# Nanobody candidates against a Klebsiella efflux pump subunit

The surface covered here joins helices, a strand and loops. Its greasy part comes from Ile30, Leu75 and Met79 on helices, with Pro12, Leu82 and Pro83 on loops. Nearby, Val71 and Ala72 line a second hydrophobic patch with Val8 and Leu10 of the strand. Positive charge comes from Arg68 on a helix, Lys9 on the strand and Lys13 on a loop, while Ile64 and Tyr65 mark one edge.

The target is an efflux RND transporter permease subunit from Klebsiella, possibly a single domain of it. Pumps of this family help Gram-negative bacteria expel antibiotics.

All structures and binding outcomes in this document are computed, not measured in experiments.

Target sequence: PNIAQTQVKLIPKAPGMTPEEVESRVITPIEQEMLGIPNQAILRSAAKYAIADITIDFTDGTDIYWARQQVAERLSGVMGDLP

The binder is a nanobody, a single antibody domain that reaches its target mainly through three loops, CDR1 to CDR3. Residues are numbered sequentially along each chain shown, not by an antibody scheme.

Starting nanobody, the first parent sequence: EVQLVESGGGLVQAGDSLRLSCTASGRTDFIASVAWFRQAPGKEREFVSVIFLSDGSTDYADSVRGRFSISADSAKNTVYLQMNSLKPEDTAVYYCAVDLFEDYRRPRTQGAYQHWGQGTQVTVSS

The predicted pose of the binder on its target:
Amino acid sequence: PNIAQTQVKLIPKAPGMTPEEVESRVITPIEQEMLGIPNQAILRSAAKYAIADITIDFTDGTDIYWARQQVAERLSGVMGDLP
Amino acid sequence: EVQLVESGGGLVQAGDSLRLSCTASGRTDFIASVAWFRQAPGKEREFVSVIFLSDGSTDYADSVRGRFSISADSAKNTVYLQMNSLKPEDTAVYYCAVDLFEDYRRPRTQGAYQHWGQGTQVTVSS
Repeated sequence: PNIAQTQVKLIPKAPGMTPEEVESRVITPIEQEMLGIPNQAILRSAAKYAIADITIDFTDGTDIYWARQQVAERLSGVMGDLP
Repeated sequence: EVQLVESGGGLVQAGDSLRLSCTASGRTDFIASVAWFRQAPGKEREFVSVIFLSDGSTDYADSVRGRFSISADSAKNTVYLQMNSLKPEDTAVYYCAVDLFEDYRRPRTQGAYQHWGQGTQVTVSS
């Protein structure tokens, strides 16, 4: 079935970082900042060499542009702490 | 944040080519895709082209497909729009825009983009 998913995905680049560095220095600070966003269902991430893959699934019916705005505001608040 | 500067616009004749540049600065490590939109006088801003930086995939408005080509130079944080076989209807202010979110489903909607350049004028005379 075609299920409408409200999903926000970030793929930050982290040149030269090992997966362990990506996890500790990029993913963890971002995930901590995202924890307070209402209507999130699943927060998923993968640390890869030089890149992070972070996905936030929202509950059905969540407006995609509202969700994107929530993530953008939280991201802005943590960007200064990222390498 | 991200700042965008367009360049390369100008006055040309029908059939000519131009190459527009969009150079990004700031937190460019978070950019997922870069798009070009254009706005002719009295019209709404319309989608022209997009490139997704993760895999280089592209999309084009039907009105420009086959004539315009989008490309990226990641070393220079610059995206180019090569515009060939220009027509008077291509006359517009061209804007580059950045989406921080990887979303292949909504690349043509101006609301998908969080950061915009100032625009560069392209005028095509007959």

In the starting model, CDR1 places Phe30 in the greasy patch, and CDR3 supplies most of the remaining contacts. Each candidate is compared with the parent sequence, the best design so far.

## 1. Asp99Val

This mutation in CDR3 swaps an acid for a small hydrophobic residue. The candidate is less likely to bind, by the model, and the parent sequence stays.

In the parent, the binder's Asp99 forms a salt bridge with the target's Arg68. Val99 hardly meets that arginine, and the whole pose shifts. Phe101 gains contacts with Ile11, Pro12 and Leu75, but Asp29 loses its hold on Lys13 and Phe30 leaves Pro12. The likely reason is charge: valine cannot form a salt bridge with an arginine.

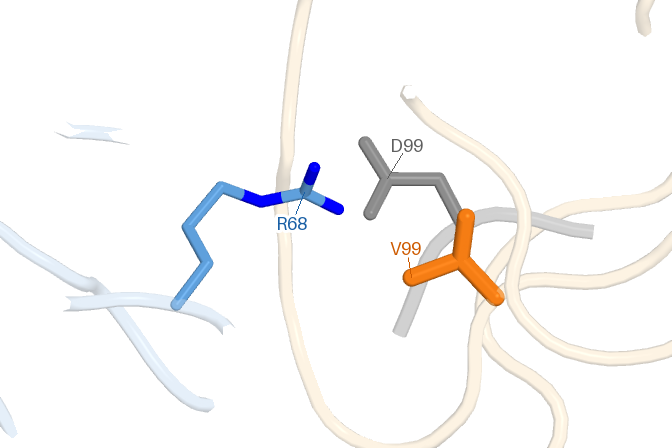
Asp99Val beside the target's Arg68, with the old side chain gray, the new one orange and the target's residue blue. These views use one predicted model apiece and draw its polar contacts as dashes; the description keeps to bonds found in a majority of the models.

## 2. Phe52Leu with Glu102Tyr

One mutation is in CDR2, the other in CDR3. By the model, the pair is less likely to bind than the parent sequence, which is kept.

Residue 52 has no steady target contact as either Phe or Leu. At 102, the backbone pairing with the target's Lys9 survives, as does the contact with Lys9 and Ile11, and Tyr102 adds a hydrogen bond to Lys13. Thr109 also gains one to Tyr65. The added bonds do not explain the weaker prediction, and this candidate cannot say which mutation is responsible.

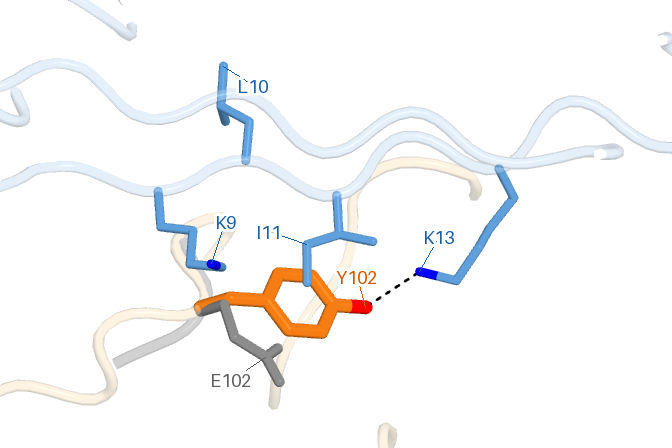
Glu102Tyr with the target's Lys9, Leu10, Ile11 and Lys13.

## 3. Glu102Tyr

Here the CDR3 mutation stands alone. Again the model rates the candidate less likely to bind, and the parent sequence carries on.

Tyr102 keeps the backbone pairing with Lys9, stays against Lys9 and Ile11, and gains a hydrogen bond to Lys13. Arg27, Arg105 and Arg106 pick up small extra contacts too. What disappears is a negative charge close to two target lysines, which may outweigh these gains.

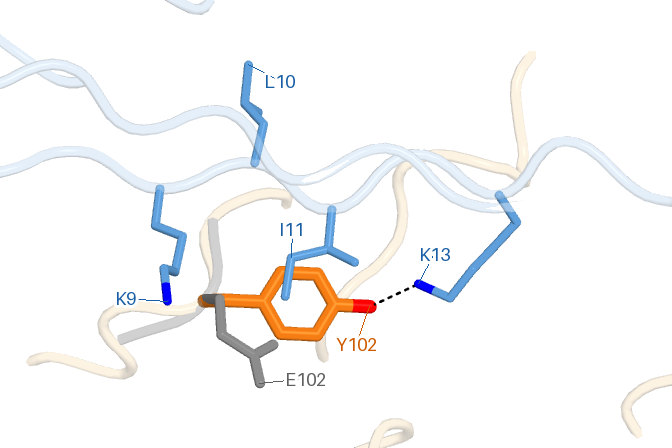
Glu102Tyr alone, shown with the target's Lys9, Leu10, Ile11 and Lys13.

## 4. Arg27His, Leu53Asn, Phe101Tyr and Gly111Gln

These four mutations span all three CDRs. Together they make the candidate far less likely to bind, by the model, so the parent sequence is unchanged.

His27 still touches Met79 but loses the hydrogen bonds that Arg27 makes to the backbone of Met79 and Pro83. Residue 53 has no steady contact before or after. Tyr101 stays in the patch of Val8, Leu10, Arg68 and Val71, and bonds to the backbone of Arg68 and Ala72. Gln111 now lies against Tyr65. The lost Arg27 bonds are the clearest deficit, though the four effects cannot be separated.

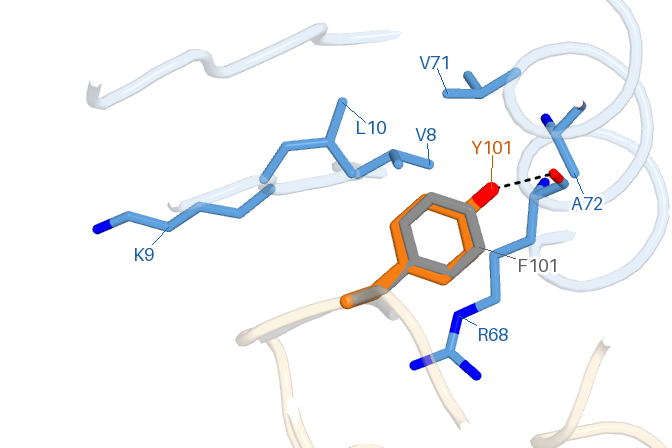
Phe101Tyr with the target's Val8, Lys9, Leu10, Arg68, Val71 and Ala72.

## 5. Phe30Glu, Asp99Thr, Asp103Ser and Ala112Val

One mutation falls in CDR1 and three in CDR3. The outcome is a large drop: far less likely to bind, by the model. The parent sequence remains.

In the parent, Phe30 sits among Pro12, Ile30, Leu75, Met79 and Leu82, while Asp99 and Asp103 both form salt bridges with Arg68. Ala112 bonds to Arg68 through its backbone. The candidate has no reliable predicted placement, so its new contacts cannot be read. A charged Glu30 suits a greasy patch poorly, and both acids facing Arg68 are gone; either could contribute.

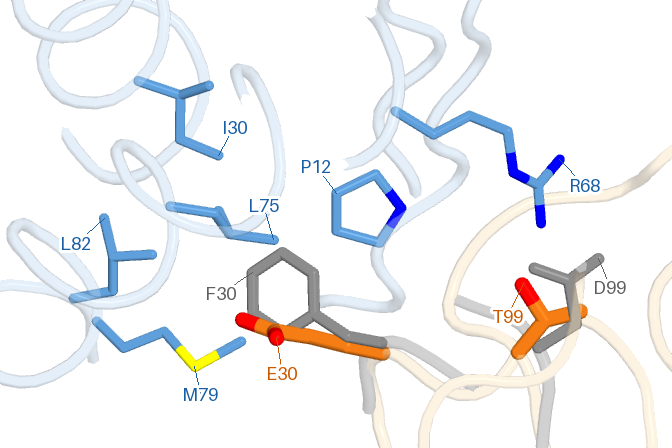
Phe30Glu and Asp99Thr laid onto the earlier design's pose, with the target's Pro12, Ile30, Arg68, Leu75, Met79 and Leu82.

## 6. Phe30Tyr, Phe101Tyr, Arg106Lys and Thr109Ile

The first mutation is in CDR1 and the others are in CDR3. By the model this candidate is far less likely to bind, and the parent sequence holds its place.

Phe30 and Phe101 are the parent's two main hydrophobic contacts, Arg106 rests on Ile64, and Thr109 only just reaches Tyr65. With all four changed, the model settles on no dependable pose. Both tyrosines keep an aromatic ring but bring a polar hydroxyl to greasy surroundings, a possible cost that this combination cannot isolate.

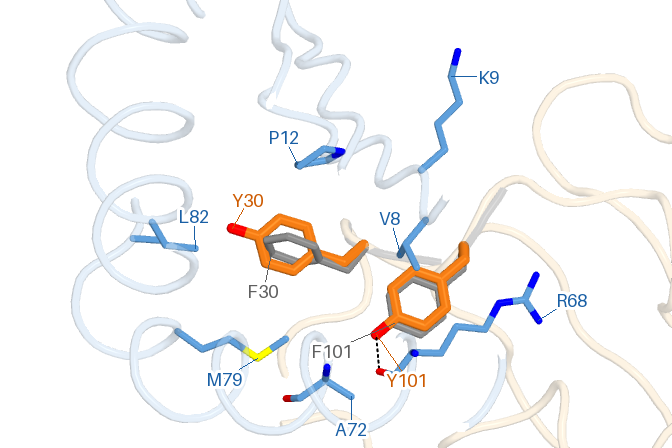
Phe30Tyr and Phe101Tyr with target residues including Val8, Pro12, Arg68, Ala72, Met79 and Leu82.

## 7. Glu102Tyr with Arg105Glu

Both mutations are in CDR3, and the second reverses a charge. The candidate is less likely to bind, by the model; the parent sequence is retained.

Tyr102 keeps its backbone pairing with Lys9 and its contact with Lys9 and Ile11. Arg105 had reached the backbone of the target's Gln5 with a hydrogen bond, whereas Glu105 makes no steady contact. Since Glu102Tyr alone is also predicted to be worse, the share owed to Glu105 stays unclear.

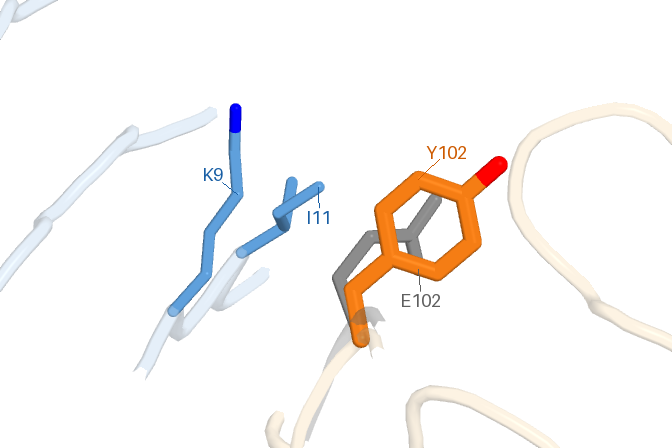
Glu102Tyr with the target's Lys9 and Ile11.

## 8. Asp29Gly, Phe30Val, Phe101Thr and Gly111Asp

Two mutations are in CDR1 and two in CDR3. Predicted binding falls steeply: this candidate is far less likely to bind, by the model, and the parent sequence stays in use.

Asp29 pairs with Lys13 through the backbone in the parent, and also lies against it. Phe30 and Phe101 fill the two hydrophobic patches, while Gly111 is only marginally near Tyr65. No trustworthy pose emerges for the candidate. Val30 and Thr101 are both much smaller than phenylalanine, so lost hydrophobic contact is a plausible cause, without proof of which position matters more.

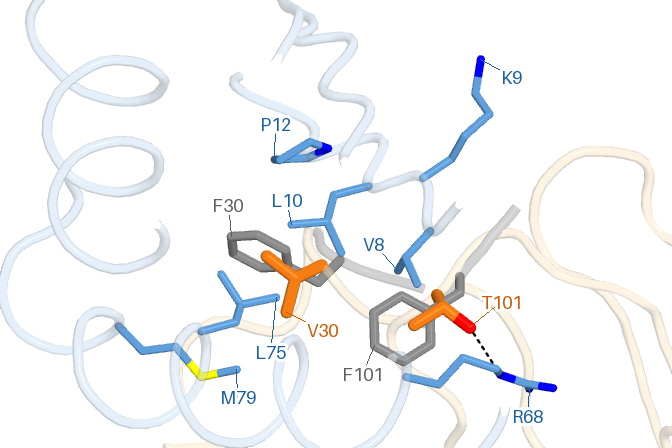
Phe30Val and Phe101Thr with target residues including Val8, Leu10, Pro12, Arg68, Leu75 and Met79.

## 9. Glu102Ala

This single CDR3 mutation trims the acid to a methyl group. The model finds the candidate less likely to bind, so the parent sequence goes forward.

Ala102 retains the backbone pairing with Lys9 and still touches Lys9 and Ile11; Arg106 even gains contact with Tyr65. Like Tyr102, Ala102 lacks the negative charge. That shared loss near Lys9 and Lys13 fits both single mutations, though it remains an inference.

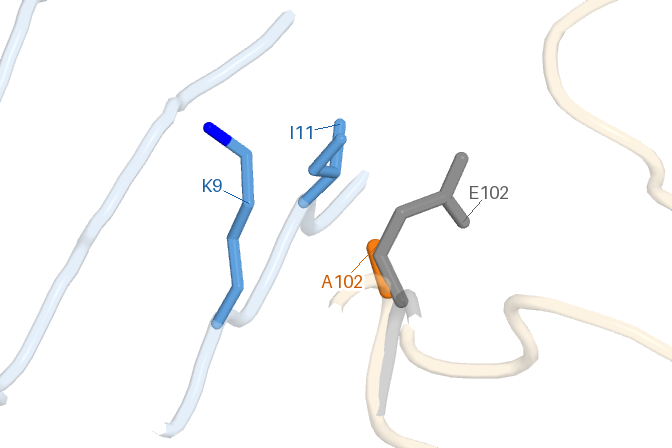
Glu102Ala with the target's Lys9 and Ile11.

## 10. Arg27Lys, Asp29Ser, Phe30Trp and Asp99Glu

Three neighbors in CDR1 change along with one CDR3 acid. By the model, the result is far less likely to bind than the parent sequence, which persists.

Some of these swaps are conservative: Lys27 and Glu99 keep their charges, and Trp30 stays aromatic. Yet the parent's contacts with Met79, Pro83, Lys13, the greasy patch and Arg68 give way to a pose too uncertain to interpret. Trp30 is larger than Phe30 and may fit poorly, but the combination leaves the cause open.

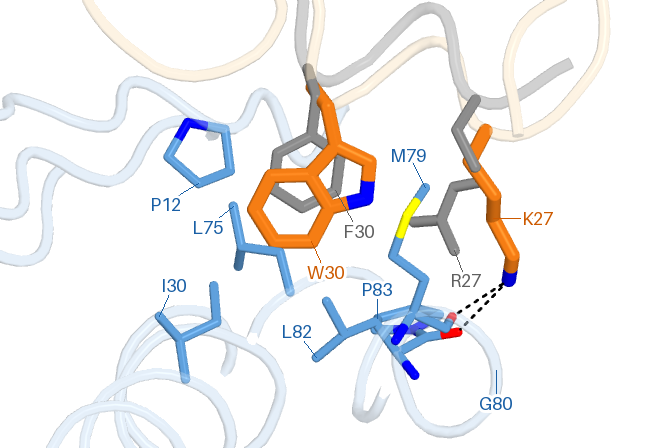
Phe30Trp and Arg27Lys with target residues including Pro12, Ile30, Leu75, Met79, Leu82 and Pro83.

## 11. Phe30Asn

Only CDR1 changes here, at the residue facing the greasy patch. The candidate is far less likely to bind, by the model, and the parent sequence is kept.

The parent's Phe30 touches the target's Pro12, Ile30, Leu75, Met79 and Leu82. With Asn30 the model no longer finds a convincing pose. Because nothing else changes, the predicted loss belongs to this position. Asparagine is smaller and polar, a poor match for hydrophobic neighbors.

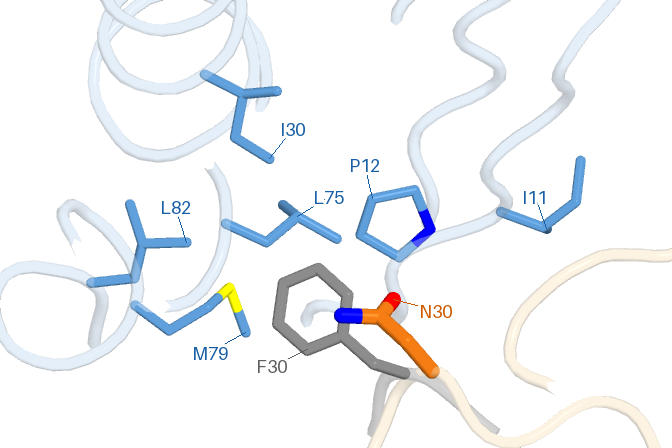
Phe30Asn with the target's Ile11, Pro12, Ile30, Leu75, Met79 and Leu82.

## 12. Phe30Ile

The same CDR1 residue now becomes a hydrophobic one without a ring. This candidate too is less likely to bind, by the model, though the drop is smaller than with asparagine. The parent sequence stands.

The binder's new isoleucine still touches Met79 but loses the target's Pro12, Ile30, Leu75 and Leu82. Greasiness alone seems insufficient; the larger, aromatic phenylalanine covers more of the patch.

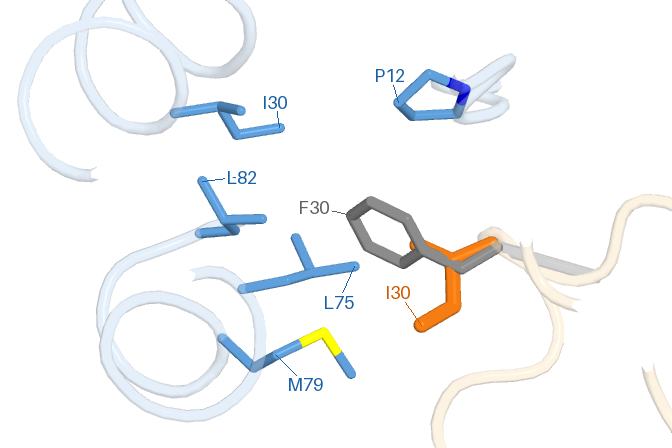
Phe30Ile with the target's Pro12, Ile30, Leu75, Met79 and Leu82.

## 13. Gly111Ser

This CDR3 mutation adds a small polar side chain. The candidate is about as likely to bind as the parent sequence, by the model, and is not carried forward.

Gly111 has only a marginal contact with Tyr65, and Ser111 rests against it more fully. The extra contact brings no clear predicted benefit, perhaps because so small a side chain adds little.

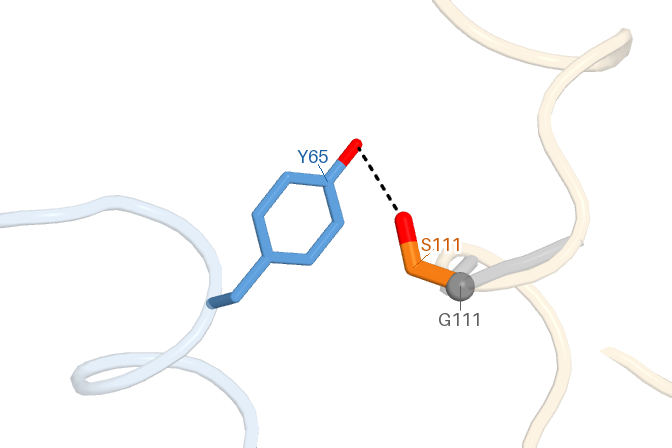
Gly111Ser beside the target's Tyr65.

## 14. Glu102Tyr with Arg105Leu

Both CDR3 positions have changed before, but Leu105 is new. The candidate is less likely to bind, by the model, leaving the parent sequence in place.

Tyr102 keeps its contacts with Lys9 and Ile11 and adds a hydrogen bond to Lys13. Leu105 gives up Arg105's bond to the backbone of Gln5 and touches Ile64 instead. That hydrophobic contact does not rescue the pair, and the effect of Leu105 itself is not isolated.

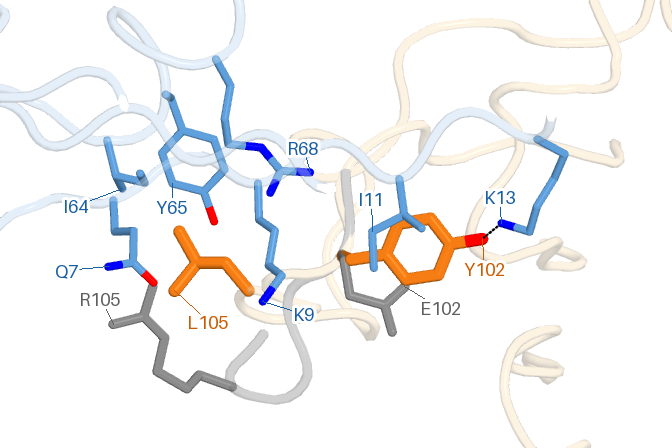
Glu102Tyr and Arg105Leu with target residues including Lys9, Ile11, Lys13, Ile64, Tyr65 and Arg68.

## 15. Asp29Gly, Glu102Tyr, Arg105Glu and Ala112Phe

One mutation is in CDR1 and three are in CDR3. The candidate is more likely to bind, by the model, and becomes the new parent sequence with all four mutations.

Gly29 keeps the backbone pairing with Lys13 but loses the side-chain contact. Tyr102 still holds Lys9 and Ile11, and Glu105 touches nothing steadily. Phe112 retains the backbone bond to Arg68 and now covers Ile64, Tyr65 and Arg68. Phe30 gains Leu10, while Asp103 loses its salt bridge with Arg68. Glu102Tyr with Arg105Glu is predicted to be worse without the other two mutations, so the improvement seems to need Gly29, Phe112 or both. The broad new aromatic contact makes Phe112 a plausible contributor, not a proven one.

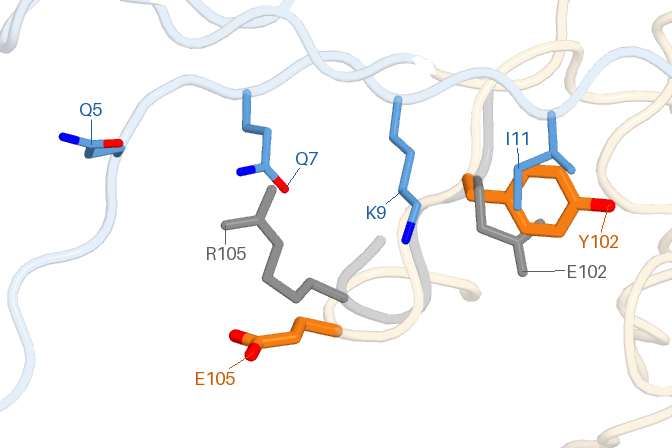
Glu102Tyr and Arg105Glu with the target's Gln5, Gln7, Lys9 and Ile11.

## 16. Ser57Arg with Thr109Ile

These mutations, in CDR2 and CDR3, are made on the new parent sequence. Together they are more likely to bind, by the model, and both are carried forward.

Residue 57 has no steady target contact as serine or arginine. Residue 109 stays at the fringe of Tyr65 in both versions. The contacts therefore do not explain the gain, nor does the pair show which mutation brings it.

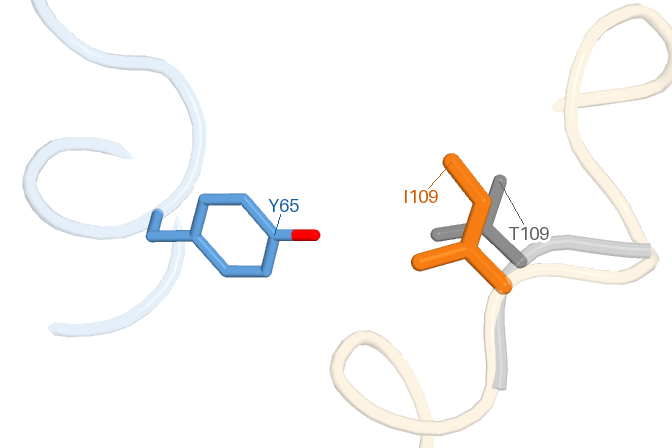
Thr109Ile beside the target's Tyr65.

## 17. Tyr104Lys

A CDR3 aromatic becomes a positively charged lysine. The candidate is more likely to bind, by the model, and replaces the parent sequence.

Neither Tyr104 nor Lys104 has a steady contact with the target. As a single mutation it earns the predicted gain, but the contacts offer no reason for it.

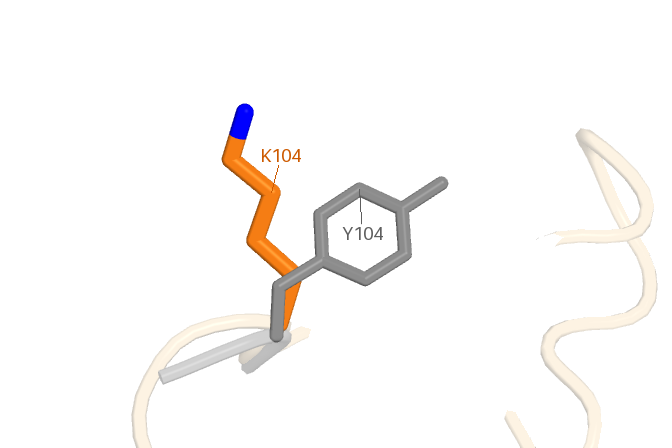
Tyr104Lys, with no target residue close enough to be drawn.

## The resulting sequence

The last parent sequence is the best design overall, and by the model it is far more likely to bind than the starting nanobody. It carries Asp29Gly, Ser57Arg, Glu102Tyr, Tyr104Lys, Arg105Glu, Thr109Ile and Ala112Phe.

Best design: EVQLVESGGGLVQAGDSLRLSCTASGRTGFIASVAWFRQAPGKEREFVSVIFLSDGRTDYADSVRGRFSISADSAKNTVYLQMNSLKPEDTAVYYCAVDLFYDKERPRIQGFYQHWGQGTQVTVSS

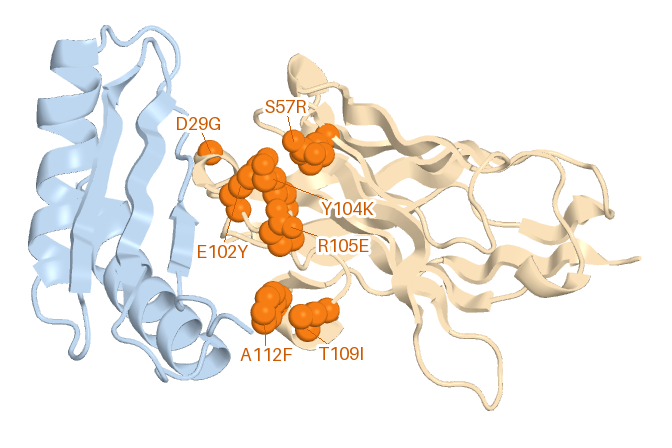
The whole final complex, with the target pale blue, the binder pale orange and the side chains that differ from the start as orange spheres.

## What this target wants from a binder

The predictions favor a large aromatic side chain at binder position 30, against Pro12, Leu75, Met79 and Leu82. Phenylalanine is the best choice tried: isoleucine alone is worse and asparagine alone much worse. Tyrosine, tryptophan, valine and glutamate appear only in failing combinations, so their separate costs are unknown. Phe101 fills the neighboring patch around Val8, Leu10, Val71 and Ala72. Its replacements by tyrosine or threonine also fare badly only in company, which makes keeping phenylalanine the cautious choice.

Arg68 favors an acid at position 99. Valine there is worse alone, and the best design keeps the Asp99 salt bridge even though Asp103 no longer makes one. Arg27 is also worth keeping for its contacts at Met79, though its swaps are never tested alone.

At position 112, a broad aromatic looks promising over Ile64, Tyr65 and Arg68, with the caution that Phe112 arrives alongside other mutations. Position 102 depends on context: losing the glutamate hurts in the starting design, yet Tyr102 belongs to the best one, where the backbone pairing with Lys9 persists. Likewise, Gly29 keeps its backbone pairing with Lys13 in the best design but also appears in a failed combination.

The main things to avoid are polar or undersized side chains at position 30 and the loss of negative charge at position 99. Finally, Lys104 improves the prediction without touching the target, a reminder that visible contacts do not account for everything the model rewards.